Target, an ImmA/IrrE family metallo-endopeptidase from the Bacillus cereus group: MGVKIRDYVMSEKSKQCISLLEDTLERLMDFPQLKQYVGDLLSIEIVENDETDTVAGRYTPARSVIKLYINQLENDATFVYVFLHEFAHHVVHMRVGLDPKYDSVKQNRAFVKEELRAESLARVLAKKLFSDVKDMAEYLKATKSNWKVLRSLWKGDTIPSYNYTYEWKVTFSSDQCRQLALAA

Starting design, a 64-residue minibinder: MYEYLIKKFFKKLAKEAKENPDLYKKAFDIVFEEYKEDLYNISPSEFYYEVYKELKKLIEEEKK

Co-folded model of the target and the binder:
Amino acid sequence: MGVKIRDYVMSEKSKQCISLLEDTLERLMDFPQLKQYVGDLLSIEIVENDETDTVAGRYTPARSVIKLYINQLENDATFVYVFLHEFAHHVVHMRVGLDPKYDSVKQNRAFVKEELRAESLARVLAKKLFSDVKDMAEYLKATKSNWKVLRSLWKGDTIPSYNYTYEWKVTFSSDQCRQLALAA
Amino acid sequence: MYEYLIKKFFKKLAKEAKENPDLYKKAFDIVFEEYKEDLYNISPSEFYYEVYKELKKLIEEEKK
Repeated sequence: MGVKIRDYVMSEKSKQCISLLEDTLERLMDFPQLKQYVGDLLSIEIVENDETDTVAGRYTPARSVIKLYINQLENDATFVYVFLHEFAHHVVHMRVGLDPKYDSVKQNRAFVKEELRAESLARVLAKKLFSDVKDMAEYLKATKSNWKVLRSLWKGDTIPSYNYTYEWKVTFSSDQCRQLALAA
Repeated sequence: MYEYLIKKFFKKLAKEAKENPDLYKKAFDIVFEEYKEDLYNISPSEFYYEVYKELKKLIEEEKK
């Protein structure tokens, strides 16, 4: 289980974020398929980042690194969700990958699909595993429109209608959770 | 206000892209040509932030 958590802030806030992150990772690792993806991460970096309110998290595919920019992460629900979104990019990347042979149109479609898949997975995980985090249900309801925003980034005339939520619900179903418990 | 704490610029990008569809396509292509040899070093979210910056630049230049 080789993921490292690196604190580049060294503050009371970053210590609280790390404690919450460790709990988050523990919950993910209770499921063998998710544990495998956690194990594939090189590191998770806690960074202050004072320049933008535009990006709160980052996943770097080439290095399997997640960065969390905590200056914009005001509460537990936001922190957990931002991590889950970047973790979802990691899962999607490990399952699908990148194809550098794409032209611009195909690359746009691939990126929009990846964002939709990642957002869908993050929401499924948040609802399934983190509904007890304060205000998580309210956050998920308030951010429902993210789907429309992501779909509008499509360059073509036809807006994608894919529903990735069902795919993830099947992948991480209650029956799978029960099988994990029996295997322990 | 929870709606877009994670990727706040996506909402702005989507709005500008709807209002300027041809410039959005152009902005995407410009950023794609810049990063196509290096896509493993940039996340999709960061790529779209570069697209957003380019789109704003093109809108100001074209004055539509």

The site is mostly helical, with nonpolar residues such as Val82, Phe111, Leu150 and Leu153 flanked by polar loops. The binder meets it with an N-terminal loop, three helices and the loop before helix 3. Every structure and outcome here comes from prediction, with no assay behind it.

The first trial, Pro44→Gly, is expected to lower affinity for the target. In the starting design, our initial incumbent, this helix 3 proline rests against the target's His89 and Phe111. The variant has no reliable pose, but glycine probably gives up both the ring's packing and its rigidity.

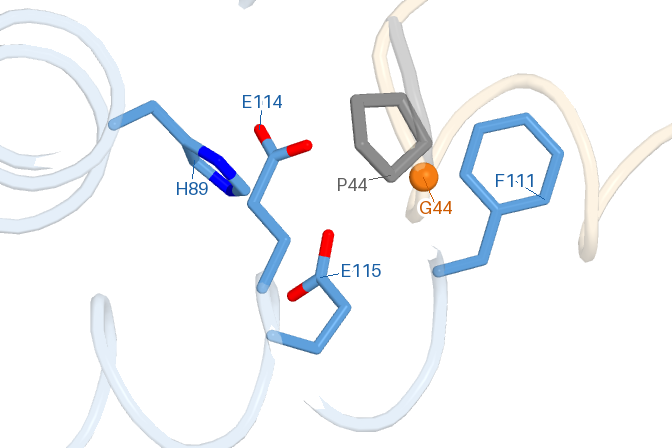
Pro44→Gly near His89 and Phe111, with the old side chain in gray, the new in orange and target residues in blue. Only one of the repeated predictions is pictured each time, with dashes for its possible hydrogen bonds; only those that persist from model to model count as bonds in the text.

With the incumbent as the baseline, Ala14→Asn sharply lowers predicted affinity. The alanine, in helix 1, touches the target's Val149. No dependable complex emerges, though a larger, polar side chain may fit poorly against that valine.

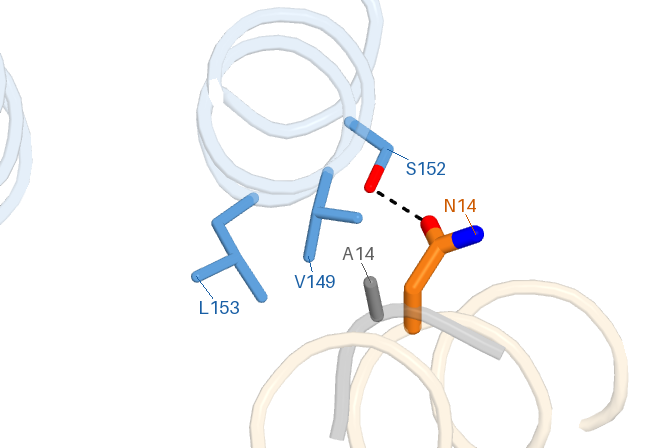
Ala14→Asn beside the target's Val149, Ser152 and Leu153.

With Phe32→Ile + Pro44→Asp in place, the binder is predicted to bind far worse. Phe32, in helix 2, lies across the target's Asp103, Ser104 and Gln107. The new pose is uncertain and the blame can't be divided, but both rings are gone, and aspartate might be repelled by the target's Glu114 and Glu115.

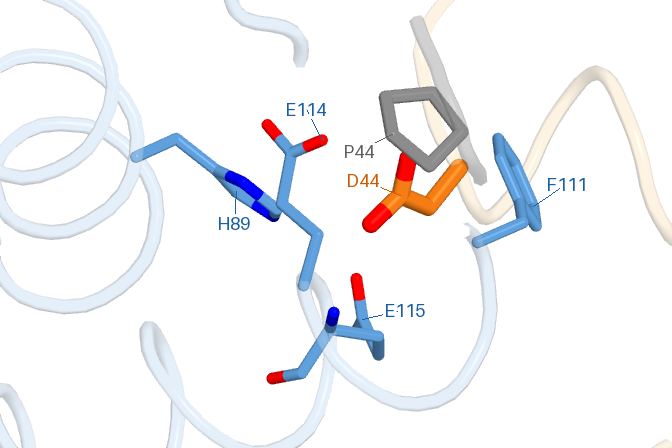
Pro44→Asp with the target's His89, Phe111, Glu114 and Glu115.

The modeled complex suggests that Ile6→Glu leaves binding about the same. In the N-terminal loop, isoleucine packs against the target's Tyr81 and Val82 and shares a backbone hydrogen bond with Ala56. Glutamate instead touches His85, close to the like charge of Glu86, and the binder's Lys8 loses its bonds to the target's Asp53 and Thr54. The contacts don't explain why this costs so little. The incumbent stays.

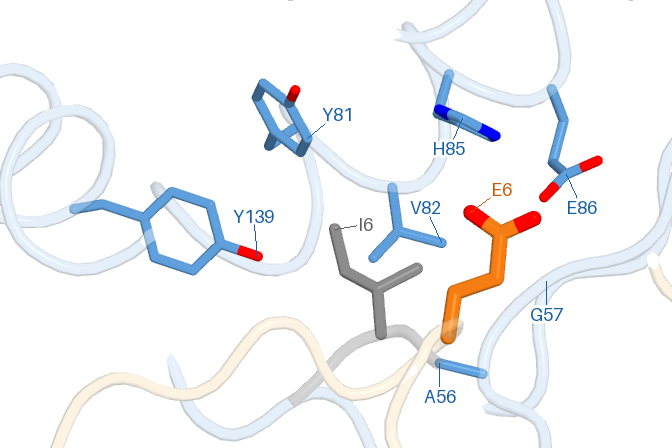
Ile6→Glu among the target's Tyr81, Val82, His85 and Glu86.

For the Ala14→Phe variant, the interface is predicted to bind worse. Again the model can't place the binder with confidence. Since a polar and a nonpolar replacement both lose, the space beside the target's Val149 probably favors something small.

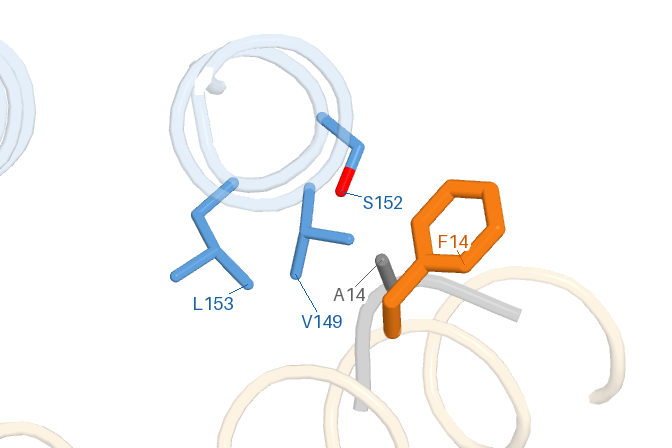
Ala14→Phe beside the target's Val149, Ser152 and Leu153.

In this binder, Tyr4→Phe boosts predicted binding. The tyrosine, in the N-terminal loop, has no consistent contact, whereas phenylalanine settles against the target's Asn146 and Leu150. Without a hydroxyl to bury, the ring presumably enters that spot more easily. Although the binder's Lys8 loses its salt bridge to Asp53, this becomes the incumbent.

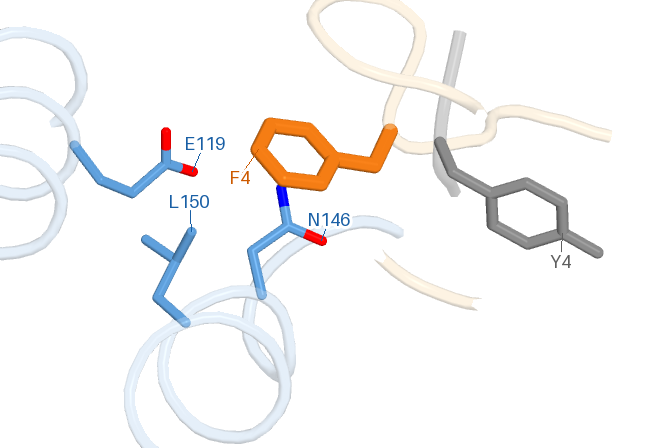
Tyr4→Phe with the target's Glu119, Asn146 and Leu150.

Lys25→Ile + Tyr48→Phe is expected to lower affinity. Lys25, in helix 2, lies along the target's Lys155, which isoleucine only grazes. In helix 3, Phe48 keeps tyrosine's contacts with the target's Phe111 and Leu153 and adds Val112. That makes position 25 the likelier culprit, though the pair doesn't prove it.

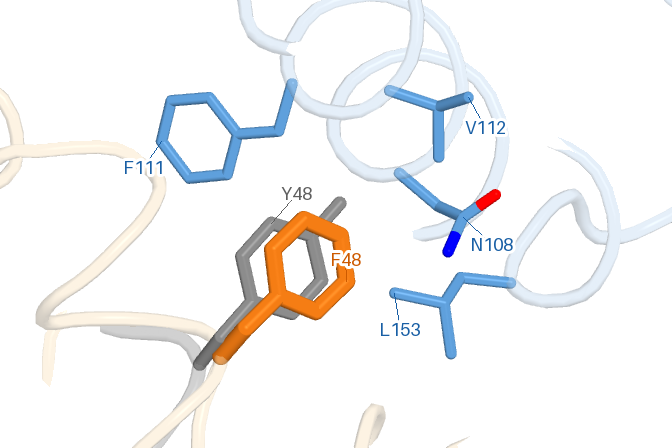
Tyr48→Phe with the target's Asn108, Phe111, Val112 and Leu153.

Against the incumbent, Lys11→Arg + Ser45→Ala + Tyr48→Phe raises predicted affinity. In helix 1, Arg11 trades lysine's packing on the target's Val149 for a hydrogen bond to Ser145. Position 45, in helix 3, makes only glancing contact before and after, while Phe48 again reaches the target's Val112. The new bond and the fuller nonpolar contact could each help, and all three replacements pass into the new incumbent.

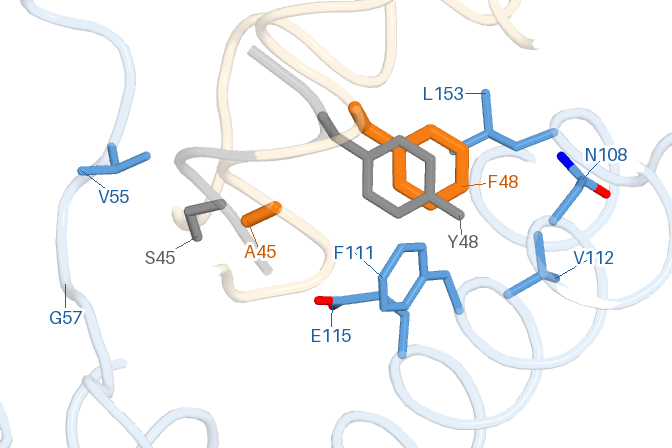
Tyr48→Phe and Ser45→Ala near the target's Val55, Phe111, Val112 and Glu115.

With Glu3→Asp + Lys7→Met + Ala17→Lys, the binder is predicted to bind much worse. In the N-terminal loop, Asp3 moves from the edge of the target's Thr143 to Thr54 and Val55, and Met7 exchanges lysine's salt bridge with Glu86 for contact with Asn146. In helix 1, Lys17 bonds to the backbone of the target's Ser152, where alanine had no steady partner. But the pose shifts, and the binder's Ile6 loses Ala56 and Tyr81, so the new contacts may just reflect a poorer overall fit.

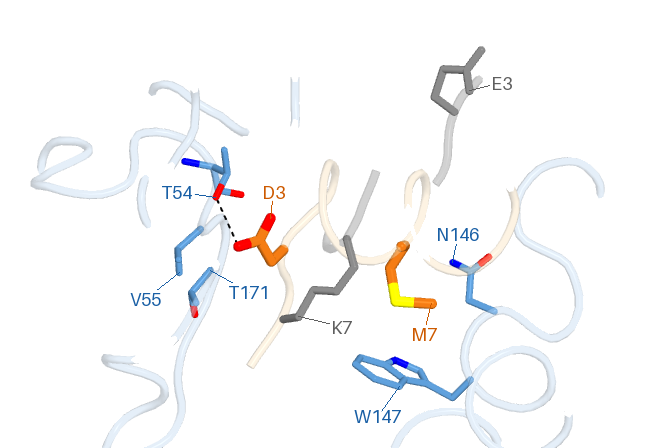
Lys7→Met and Glu3→Asp near the target's Thr54, Val55 and Asn146, with the old binder laid onto the new pose.

Modeling suggests that Ala17→Lys alone greatly loosens binding. No trustworthy pose results, and the alanine had no steady contact to lose. A long, positive side chain may crowd the region near the target's Lys155 or disturb the binder's own fold. This replacement could account for the previous loss.

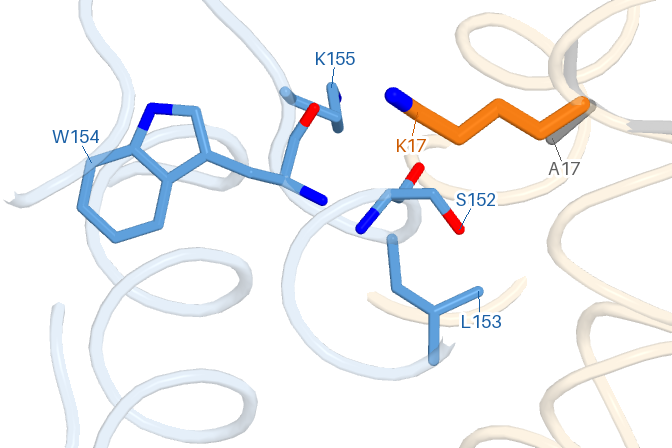
Ala17→Lys, laid onto the incumbent's pose, near the target's Ser152, Leu153, Trp154 and Lys155.

For the Lys25→Ile variant, predicted binding is far worse. The complex is too uncertain to read, but a short, branched side chain may be unable to lie along the target's Lys155 as lysine does. This strengthens the case against Ile25 in its earlier pairing.

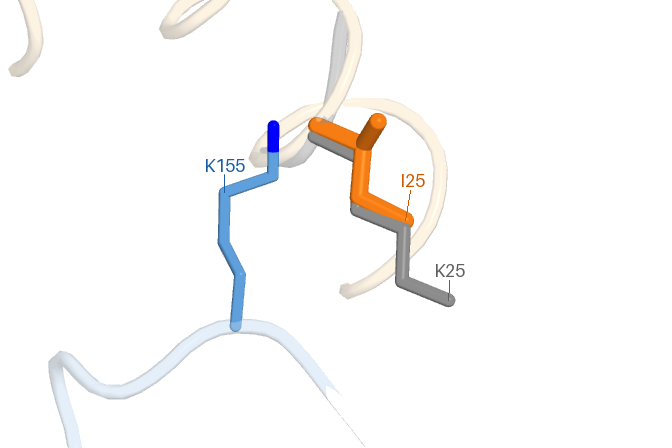
Lys25→Ile, laid onto the incumbent's pose, beside the target's Lys155.

In this binder, Glu3→His + Lys8→Gln + Phe28→Gly steeply reduces predicted binding. Glu3 hardly touches the target, but Lys8 bonds to its Asp53, Thr54 and Gln72, and Phe28, in helix 2, covers its Asn108 and Lys155. With no firm pose, the cause is open: glutamine can't form a salt bridge, and glycine removes a ring while probably weakening the helix.

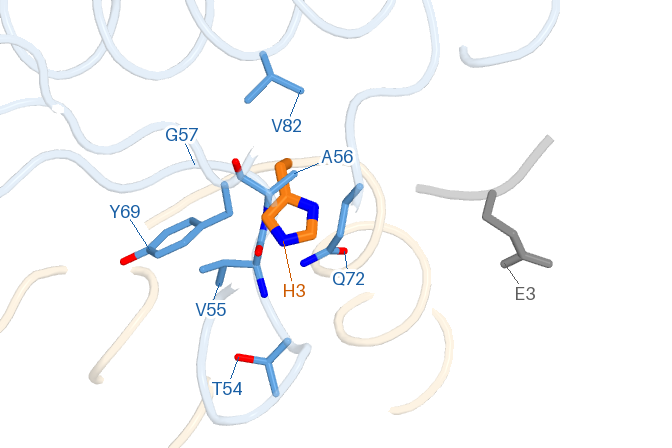
Glu3→His, laid onto the incumbent's pose, near the target's Thr54, Val55, Ala56 and Gln72.

Lys7→Met + Phe10→Leu is expected to raise affinity. Met7 gives up the salt bridge to the target's Glu86 and only brushes Thr54, Leu150 and Leu153. In helix 1, Leu10 keeps the target's Leu150 and Leu153 and swaps charged Glu115 for Val149, arguably a better match. Meanwhile, the binder's Phe4 gains Glu119, and Leu5 gains Val82 and takes over Ile6's backbone bond to Ala56. The pair may let the loop settle better, and both join the incumbent.

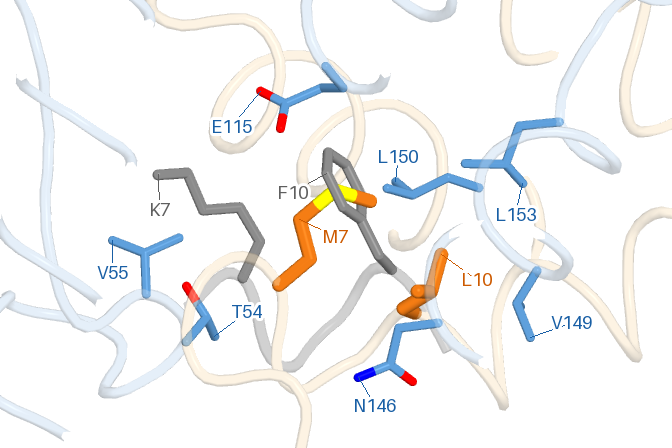
Phe10→Leu and Lys7→Met with the target's Thr54, Glu115, Val149, Leu150 and Leu153.

Relative to that incumbent, Phe4→Tyr + Lys25→Asp + Phe48→Ile lowers predicted affinity by a wide margin. The variant has no convincing pose. It restores the hydroxyl at position 4, shortens the side chain beside the target's Lys155 and removes the ring against Phe111 and Leu153. Any of these could matter, and offering Lys155 an opposite charge doesn't rescue the combination.

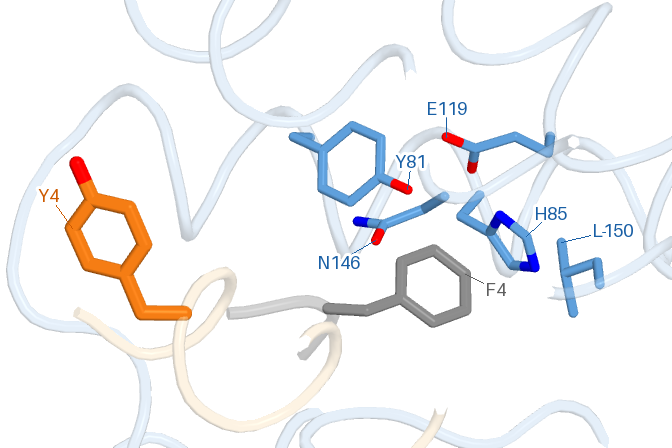
Phe4→Tyr, laid onto the incumbent's pose, near the target's Glu119, Asn146 and Leu150.

With Phe4→Leu + Leu39→Ile + Tyr49→Arg in place, the binder is predicted to bind far worse. Leu4 touches the target's Val82 instead of Glu119, Asn146 and Leu150. Ile39, in the loop before helix 3, keeps the target's Gln107 and Phe111 but loses Pro100, while Arg49, in helix 3, keeps Thr54 but loses Thr52. The binder's Leu5 also loses its bond to Ala56. Packing thins at all three positions, so the damage may be shared.

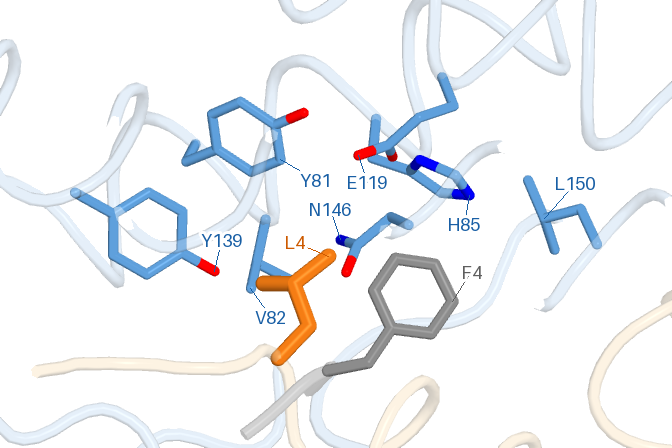
Phe4→Leu with the target's Val82, Glu119, Asn146 and Leu150.

The best design overall carries Tyr4→Phe + Lys7→Met + Phe10→Leu + Lys11→Arg + Ser45→Ala + Tyr48→Phe. It has a confidently modeled interface and is predicted to bind far better than the start.

Its sequence: MYEFLIMKFLRKLAKEAKENPDLYKKAFDIVFEEYKEDLYNISPAEFFYEVYKELKKLIEEEKK

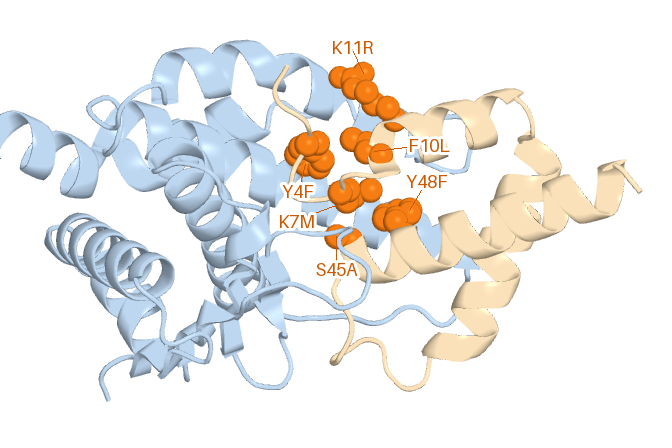
The whole final complex, with the target in pale blue, the binder in pale orange and side chains that differ from the start as orange spheres.

For this target, the predictions favor a nonpolar core. The clearest case is phenylalanine at binder position 4, against the target's Asn146 and Leu150. Leu10 against the target's Val149, Leu150 and Leu153, Phe48 against Phe111 and Leu153, and Arg11 bonding to Ser145 and Asn146 are favored too, but only as parts of combinations.

Around that core, the predictions favor keeping the binder's Pro44 against the target's His89 and Phe111, small alanines at 14 and 17, and a long lysine at 25. The binder's Lys8, Phe28, Phe32, Leu39 and Tyr49 also carry the interface, though none was replaced alone. Position 6 tolerates glutamate, and the salt bridge from position 7 appears dispensable. The changes to avoid are added bulk at 14 or 17, shorter side chains at 25, and losing the proline ring at 44.